Student: The target is a bacterial toxin of the BrnT family, and the binder is a nanobody.

The target sequence is: MHYIHTIDGVKPTFDPKKNAINLRRHKVSLTEGDGVLNDPLALTIEDDTAEGEQRFISIGMNSFGRLMVVVYTHRGENLRFISVRHAEPKERRAYEKGI

The starting nanobody is: QVQLVESGGGLVQAGDSLRLSCAASGRTFSISQFAWFRQAPGKEREFVAAIFRSDDLTYYADSVRGRFTISKDNAKNTVNLRMNSLKSEDTAIYYCAALEKSGFTNILNRNSYDYWGQGTQVTVSS

What is the site like?

Tutor: It spans strands bearing the target's Thr44, Phe56 and His74, along with nearby loop and helix residues. The nanobody meets it mainly through CDR2 and CDR3. Numbering is sequential along each chain rather than following an antibody scheme. All structures and binding changes here come from a computational model, not from measurement. Each variant is compared with the reference, the best design so far.

Student: Say we engineer Phe52→Leu and Leu57→Phe into CDR2. Gain, loss, or no real change in binding?

Tutor: A large predicted loss. In the reference, the binder's Phe52 rests against target Glu46 and Phe56, and its Leu57 against target Ile7, Phe56 and His74. The variant cannot be placed reliably, so its contacts are unknown, but these two greasy side chains appear not to be interchangeable.

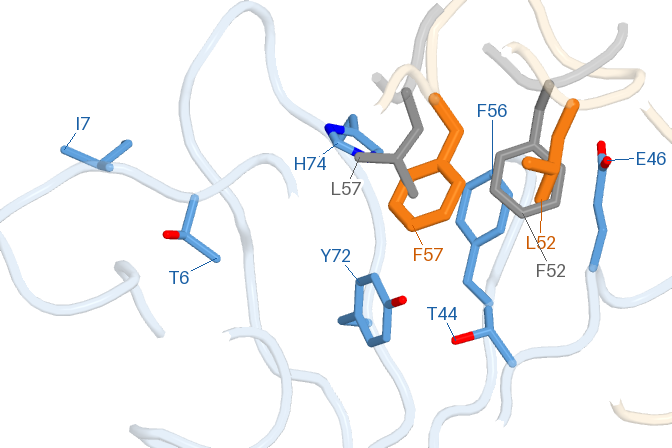
Phe52→Leu and Leu57→Phe, with old side chains gray, new ones orange, and target residues including Glu46, Phe56 and His74 blue. Each close-up shows one of several predicted models, with close polar atoms joined by dashes; some don't hold up in repeat predictions, and the text doesn't count them.

Student: Should I prioritize Leu57→Ile with Ile107→Tyr?

Tutor: No, predicted binding falls sharply. Isoleucine branches closer to the backbone than leucine, and tyrosine adds bulk where CDR3's Ile107 meets target Thr44. Either might crowd the interface, though there is no trustworthy pose to check.

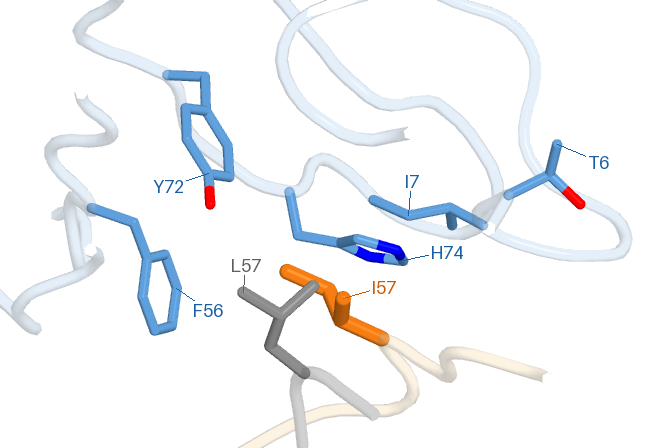
Leu57→Ile beside target Ile7, Phe56 and His74.

Student: What is the impact of Leu57→Val and Leu108→Phe on binding strength?

Tutor: Computed binding strength decreases. Valine shortens position 57 and moves its branch inward, while a rigid ring replaces CDR3's Leu108, which lies against target Ile4 and Pro40. The variant's placement is uncertain, and neither mutation can be singled out.

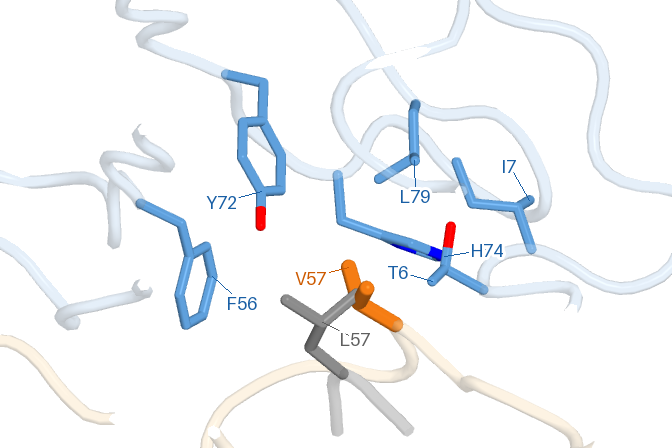
Leu57→Val near target Ile7, Phe56 and Tyr72.

Student: Hypothetically, would Gly103→Pro with Leu108→Phe make binding worse or better?

Tutor: Much worse, by prediction, with no dependable pose. Gly103 in CDR3 only grazes target Thr44 and Ile45, but glycine permits backbone shapes that proline forbids. The loop may need that freedom, although Leu108→Phe could also be responsible.

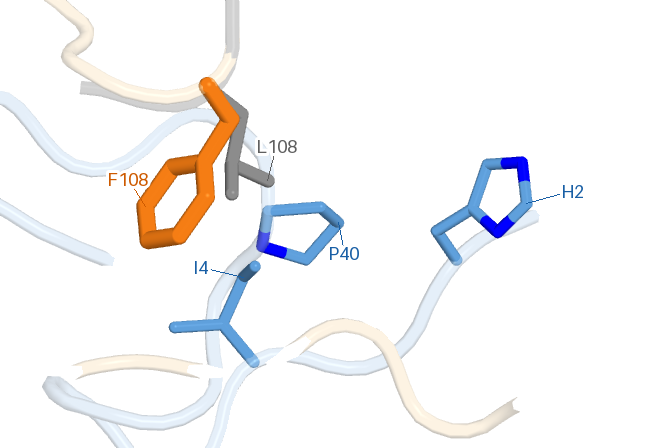
Leu108→Phe laid onto the reference pose, near target His2, Ile4 and Pro40.

Student: Suppose someone swaps in Leu57→Phe and Phe104→Leu. Is that an upgrade?

Tutor: No, a steep predicted downgrade. CDR3's Phe104 covers a largely hydrophobic patch made of target Leu43, Thr44, Ile45, Ile57 and Ile59. Leucine plausibly covers less of it, but the new contacts are unresolved, and the binder's position 57 grows at the same time.

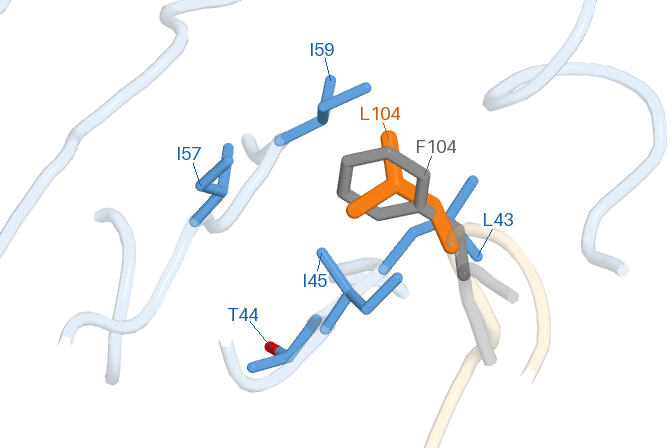
Phe104→Leu beside target Leu43, Ile45, Ile57 and Ile59.

Student: Say we introduce Phe52→Tyr and Leu108→Tyr. Gain, loss, or no real change?

Tutor: No real change is predicted, so the reference stays. The binder's Tyr52 keeps phenylalanine's partners. Its Tyr108 stays on target Pro40, trades Ile4 for His5, and hydrogen-bonds to the target's Leu37 backbone. Meanwhile, framework Arg65 loses its salt bridge to target Asp8, so gains and losses may cancel.

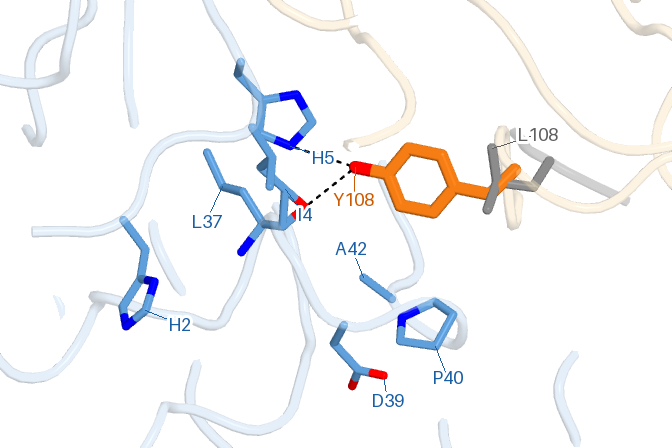
Leu108→Tyr among target Ile4, His5, Leu37 and Pro40.

Student: Does Thr58→Ala with Phe104→Ile deserve priority?

Tutor: No, expected binding drops a long way, and no clear pose emerges. CDR2's Thr58 only brushes target His5 and Thr6, so I suspect the loss of the ring over the hydrophobic patch. Still, threonine could be supporting the shape of CDR2.

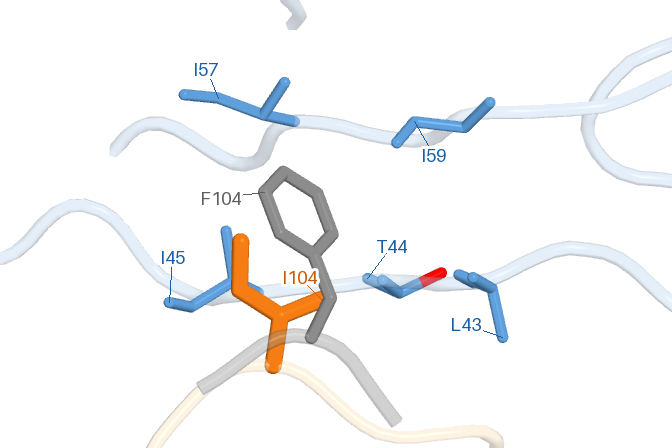
Phe104→Ile laid onto the reference pose, by target Leu43, Ile45 and Ile59.

Student: How do Gly103→Asn and Thr105→Leu affect binding strength?

Tutor: It decreases greatly in the model. CDR3's Thr105 forms a backbone-to-backbone hydrogen bond with target Thr44. Leucine could make that bond too, but only if the loop holds its shape. Either mutation might disturb that shape, though the variant's geometry is too uncertain to tell.

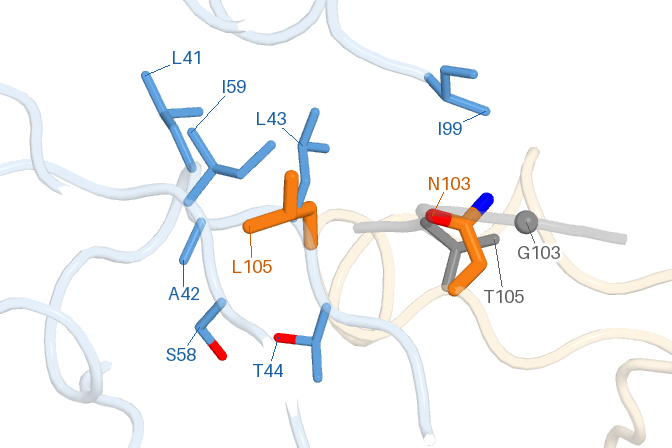
Gly103→Asn and Thr105→Leu laid onto the reference pose, near target Leu43 and Thr44.

Student: Would Asp55→Asn with Leu108→Ser make a worse binder or a better one?

Tutor: Worse, the model predicts. CDR2's Asp55 sits against target Gln54 and Phe56 and hydrogen-bonds to target His74. Asparagine keeps its size without the charge, while serine gives up Leu108's greasy reach toward target Ile4 and Pro40. Without a reliable pose, the cause stays open.

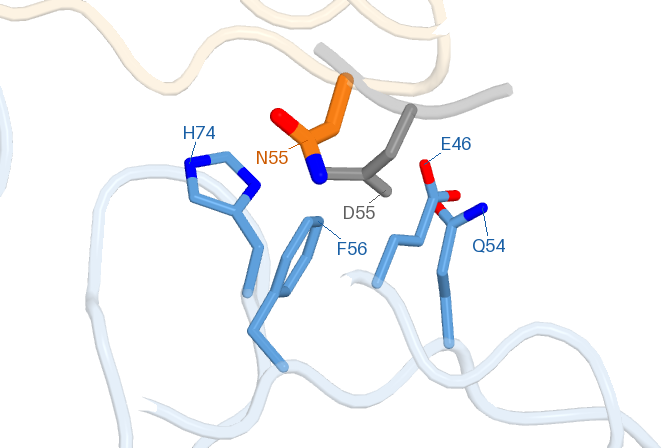
Asp55→Asn near target Glu46, Gln54, Phe56 and His74.

Student: Suppose we swap in Leu57→Ala and Leu108→Tyr. An upgrade?

Tutor: Yes, a predicted upgrade, and this becomes the reference. The binder's Ala57 lets go of target Ile7 but keeps Phe56 and His74. Its Tyr108 again meets target Pro40 and bonds to the Leu37 backbone, which a leucine side chain cannot do.

CDR2's Tyr59 leaves target Thr6 and gains packing and a hydrogen bond with target His74, perhaps because alanine makes room. There are apparent costs: the binder's Arg65 loses target His5 and Asp8, and its Asp55 now lies near the similarly charged target Glu46. The credit belongs to the pair.

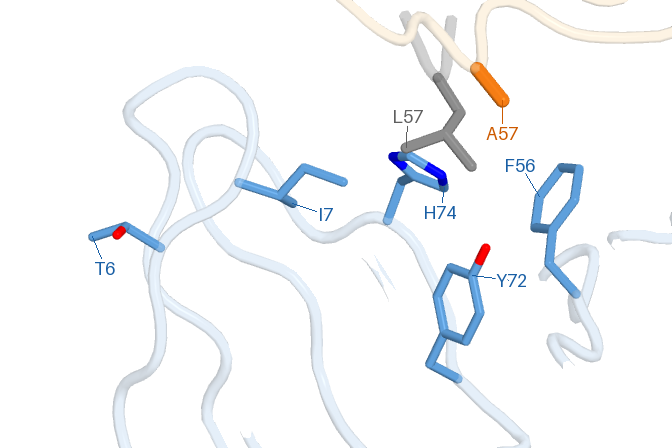
Leu57→Ala beside target Ile7, Phe56 and His74.

Student: Say we engineer in Ala57→Phe and Thr105→Ser. Gain, loss, or neither?

Tutor: A predicted loss. The binder's Ser105 keeps the backbone bond to target Thr44, and its Phe57 adds target Ile7 and Tyr72 as partners. But its Tyr59 loses hold of target His74, and its Arg65 leaves target Ile7. The larger ring seems to gain contacts at a neighbour's expense.

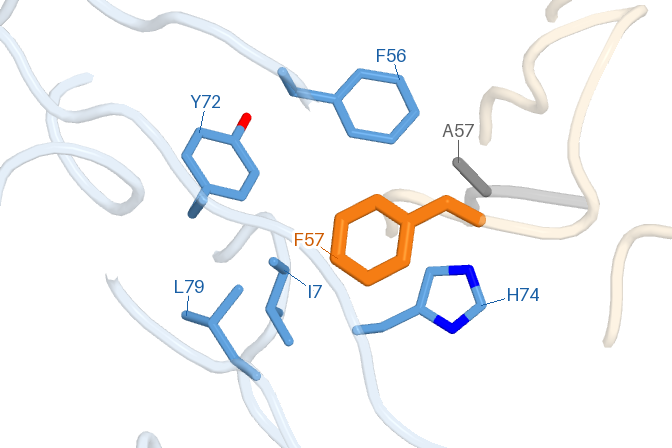
Ala57→Phe among target Ile7, Phe56, Tyr72 and His74.

Student: Should I prioritize Phe104→Trp with Ile107→Leu?

Tutor: Yes, predicted binding rises, and both join the reference. The binder's Trp104 lies on the same hydrophobic patch as phenylalanine, and its broader ring may cover it more fully. Leu107 reaches target Thr44, whereas Ile107 has no steady contact in the outgoing reference. The binder's Tyr59 also settles against target Leu37 and Tyr72, while its Arg65 loses target Ile7. Either mutation, or both, could supply the gain.

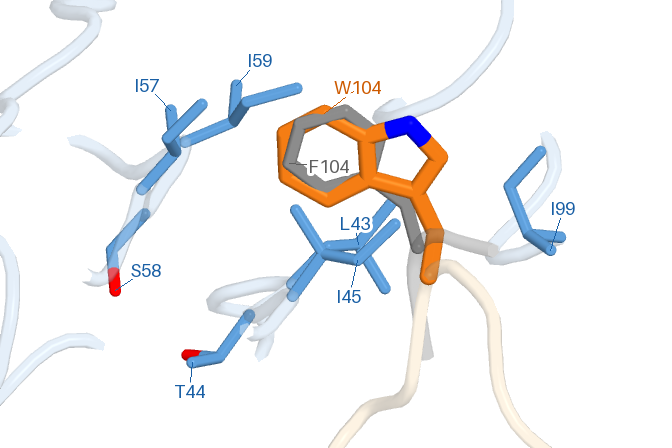
Phe104→Trp beside target Leu43, Ile45, Ile57 and Ile59.

Student: What do Thr58→Ile and Gly103→His do to binding strength?

Tutor: Modelled binding strength decreases sharply, leaving no credible pose. The binder's Thr58 merely skims target His74, as its Gly103 does Thr44 and Ile45, so direct contacts explain little. The result again fits a loop that needs glycine, without proving it.

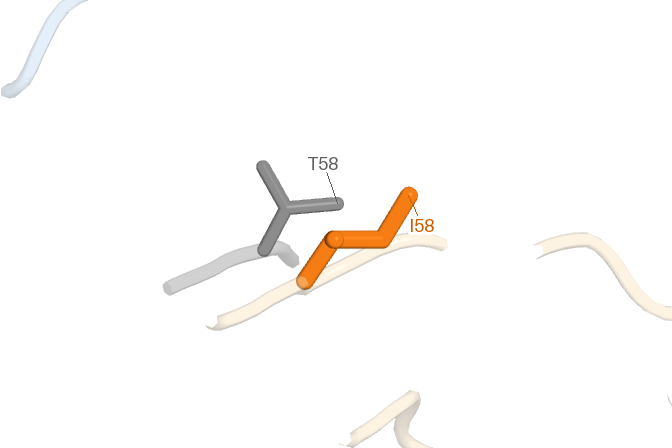
Thr58→Ile, with no target residue close enough to draw.

Student: Hypothetically, would Asp55→His and Asn106→Ile leave binding worse or better?

Tutor: Worse, as computed. The binder's His55 lies against target Gln54 and Phe56. In CDR3, Ile106 touches target Leu41, Leu43 and Gly98 but forfeits Asn106's hydrogen bond to the target's Pro40 backbone. The binder's Ser54 also loses its bond to target Glu46, and its Tyr59 leaves target Leu37. The added packing apparently cannot repay those losses.

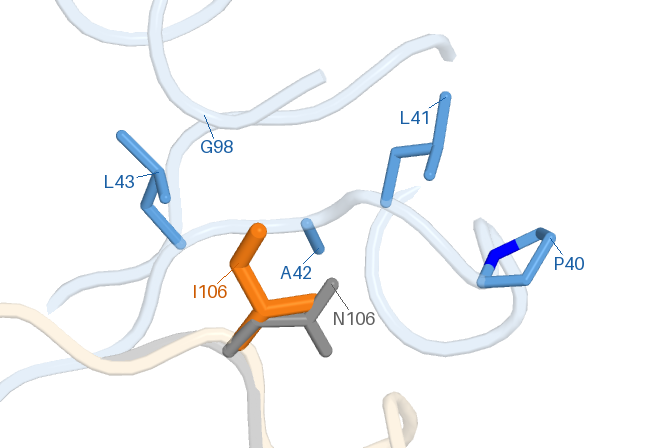
Asn106→Ile near target Pro40, Leu41, Leu43 and Gly98.

Student: Suppose someone makes Trp104→Phe and Arg110→Tyr. Is that an upgrade?

Tutor: No, a predicted downgrade. Phenylalanine touches the same target residues as tryptophan, and CDR3's position 110 has no lasting contact either way. However, the pose shifts and the binder's Tyr59 stops packing against target Tyr72. That supports a preference for the larger ring, though Arg110→Tyr could act indirectly.

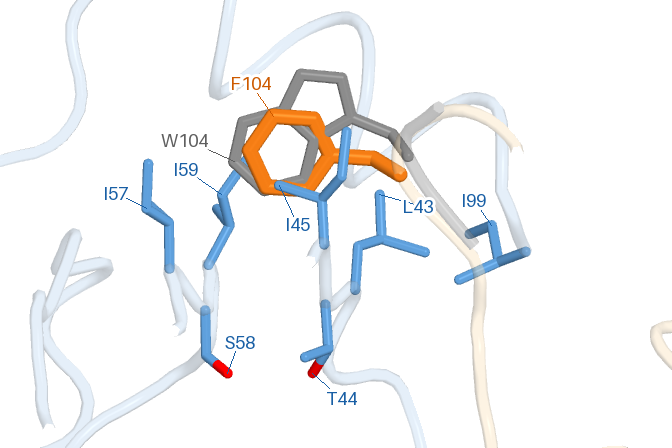
Trp104→Phe beside target Leu43, Ile45, Ile57 and Ile59.

Student: Say we put in Tyr59→Leu and Tyr108→Ser. Gain, loss, or no real change?

Tutor: A large computed loss. The binder's Tyr59 nestles against target Leu37, Tyr72 and His74, hydrogen-bonding to Tyr72 and His74, while its Tyr108 engages target Leu37 and Pro40. Leucine lacks the hydroxyl and serine lacks the reach, so those bonds probably go, although the variant cannot be positioned with confidence.

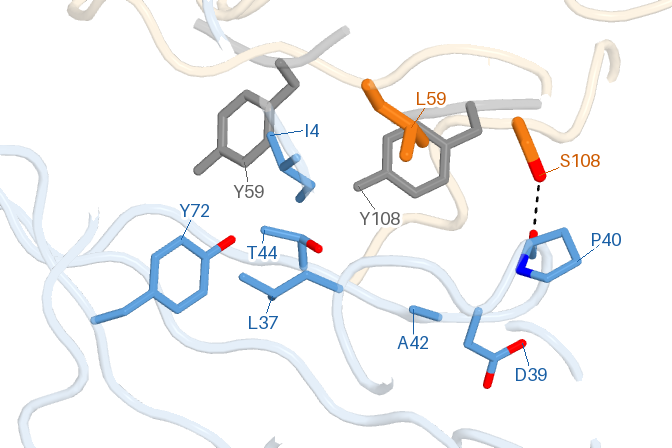
Tyr59→Leu and Tyr108→Ser near target Leu37, Pro40 and Tyr72.

Student: Is Ala57→Val with Leu107→Ser one to prioritize?

Tutor: No, predicted binding falls steeply. Valine adds branched bulk where alanine meets target Phe56 and His74, and serine removes the hydrophobic side chain lying on target Thr44. Crowding and lost packing are both plausible, but no firm pose distinguishes them.

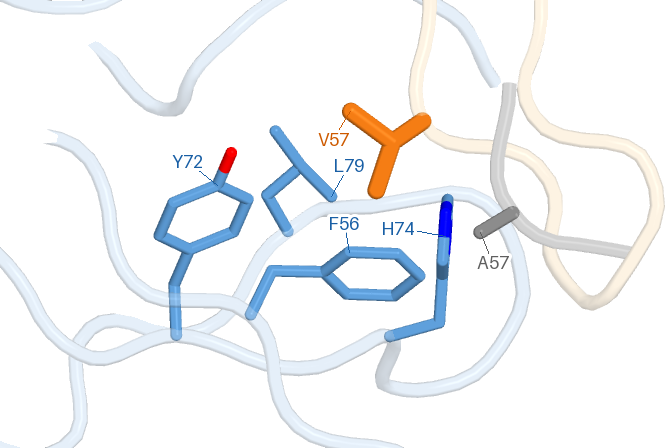
Ala57→Val beside target Phe56, Tyr72 and His74.

Student: What is the impact of Ser30→Gly and Asp55→Ser?

Tutor: Predicted binding strength increases, making this the reference. Position 30, in CDR1, has no steady target contact before or after. The binder's Ser55 only brushes target Glu46, Gln54 and Phe56, but it removes a negative charge near Glu46. That relief may outweigh the binder's Tyr59 slipping off target Leu37. Yet the variants with asparagine or histidine here fare worse, so small size or the accompanying mutations, including Gly30, may matter too.

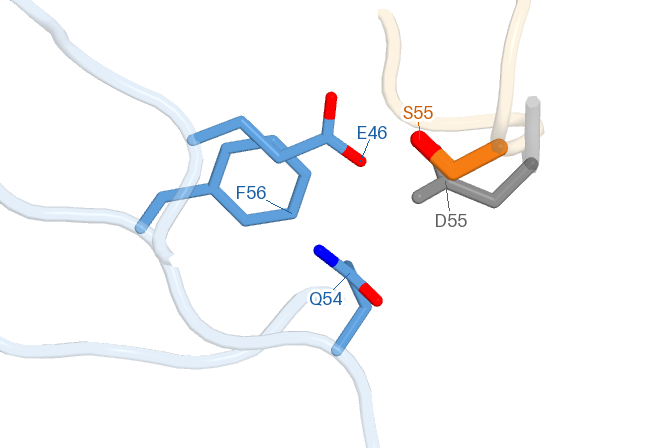
Asp55→Ser near target Glu46, Gln54 and Phe56.

Student: Would Thr105→Val with Arg110→Pro make binding worse or better?

Tutor: Neither, by prediction, so the reference stands. The binder's Val105 resembles threonine in shape and keeps the backbone bond to target Thr44, which needs no side-chain hydroxyl. Its Pro110, like the arginine, makes no consistent contact with the target.

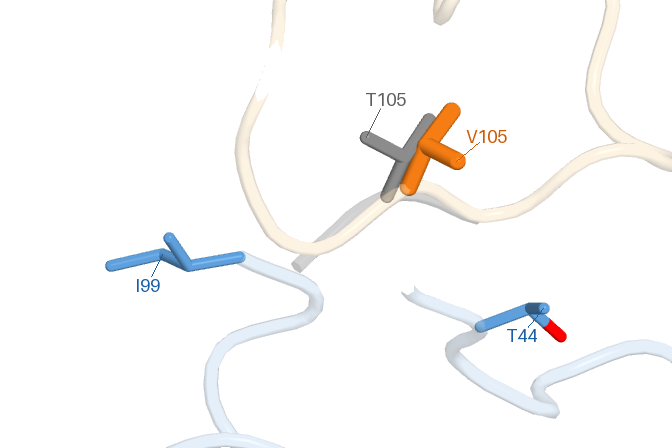
Thr105→Val beside target Thr44 and Ile99.

Student: Which design is best overall?

Tutor: The one carrying Ser30→Gly, Asp55→Ser, Leu57→Ala, Phe104→Trp, Ile107→Leu and Leu108→Tyr. It is predicted to bind far better than the start, with moderate confidence in its modelled interface.

Its sequence is: QVQLVESGGGLVQAGDSLRLSCAASGRTFGISQFAWFRQAPGKEREFVAAIFRSSDATYYADSVRGRFTISKDNAKNTVNLRMNSLKSEDTAIYYCAALEKSGWTNLYNRNSYDYWGQGTQVTVSS

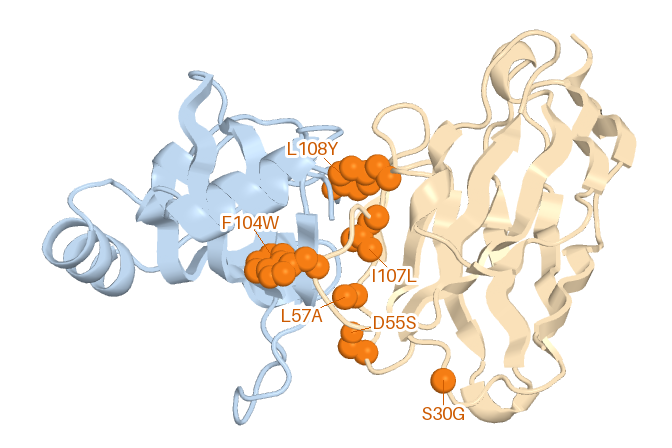
The whole final complex, with the target pale blue, the binder pale orange, and side chains that differ from the start as orange spheres.

Student: So what does this target want from a binder?

Tutor: The mutations come in pairs, so preferences at single positions are inferences. In CDR3, the predictions favor a broad aromatic at 104, preferably tryptophan, over target Leu43, Ile45, Ile57 and Ile59. They favor leucine at 107 against target Thr44, and side chains that can bond to the target's backbone: Asn106 to Pro40, and Tyr108 to Leu37. The binder's position 105 bonds through its own backbone and appears to accept threonine or valine.

In CDR2, they favor an aromatic at 52 against target Glu46 and Phe56, Ser54 bonding to target Glu46, and a small, uncharged residue at 55. Alanine at 57 seems to leave room for the binder's Tyr59 to bond with target Tyr72 and His74.

The predictions argue against bulky or branched side chains at binder position 57, negative charge near target Glu46, replacing the binder's Gly103, shrinking its ring at 104, and giving up its hydrogen bonds at 59, 106 or 108, even in exchange for more hydrophobic contact.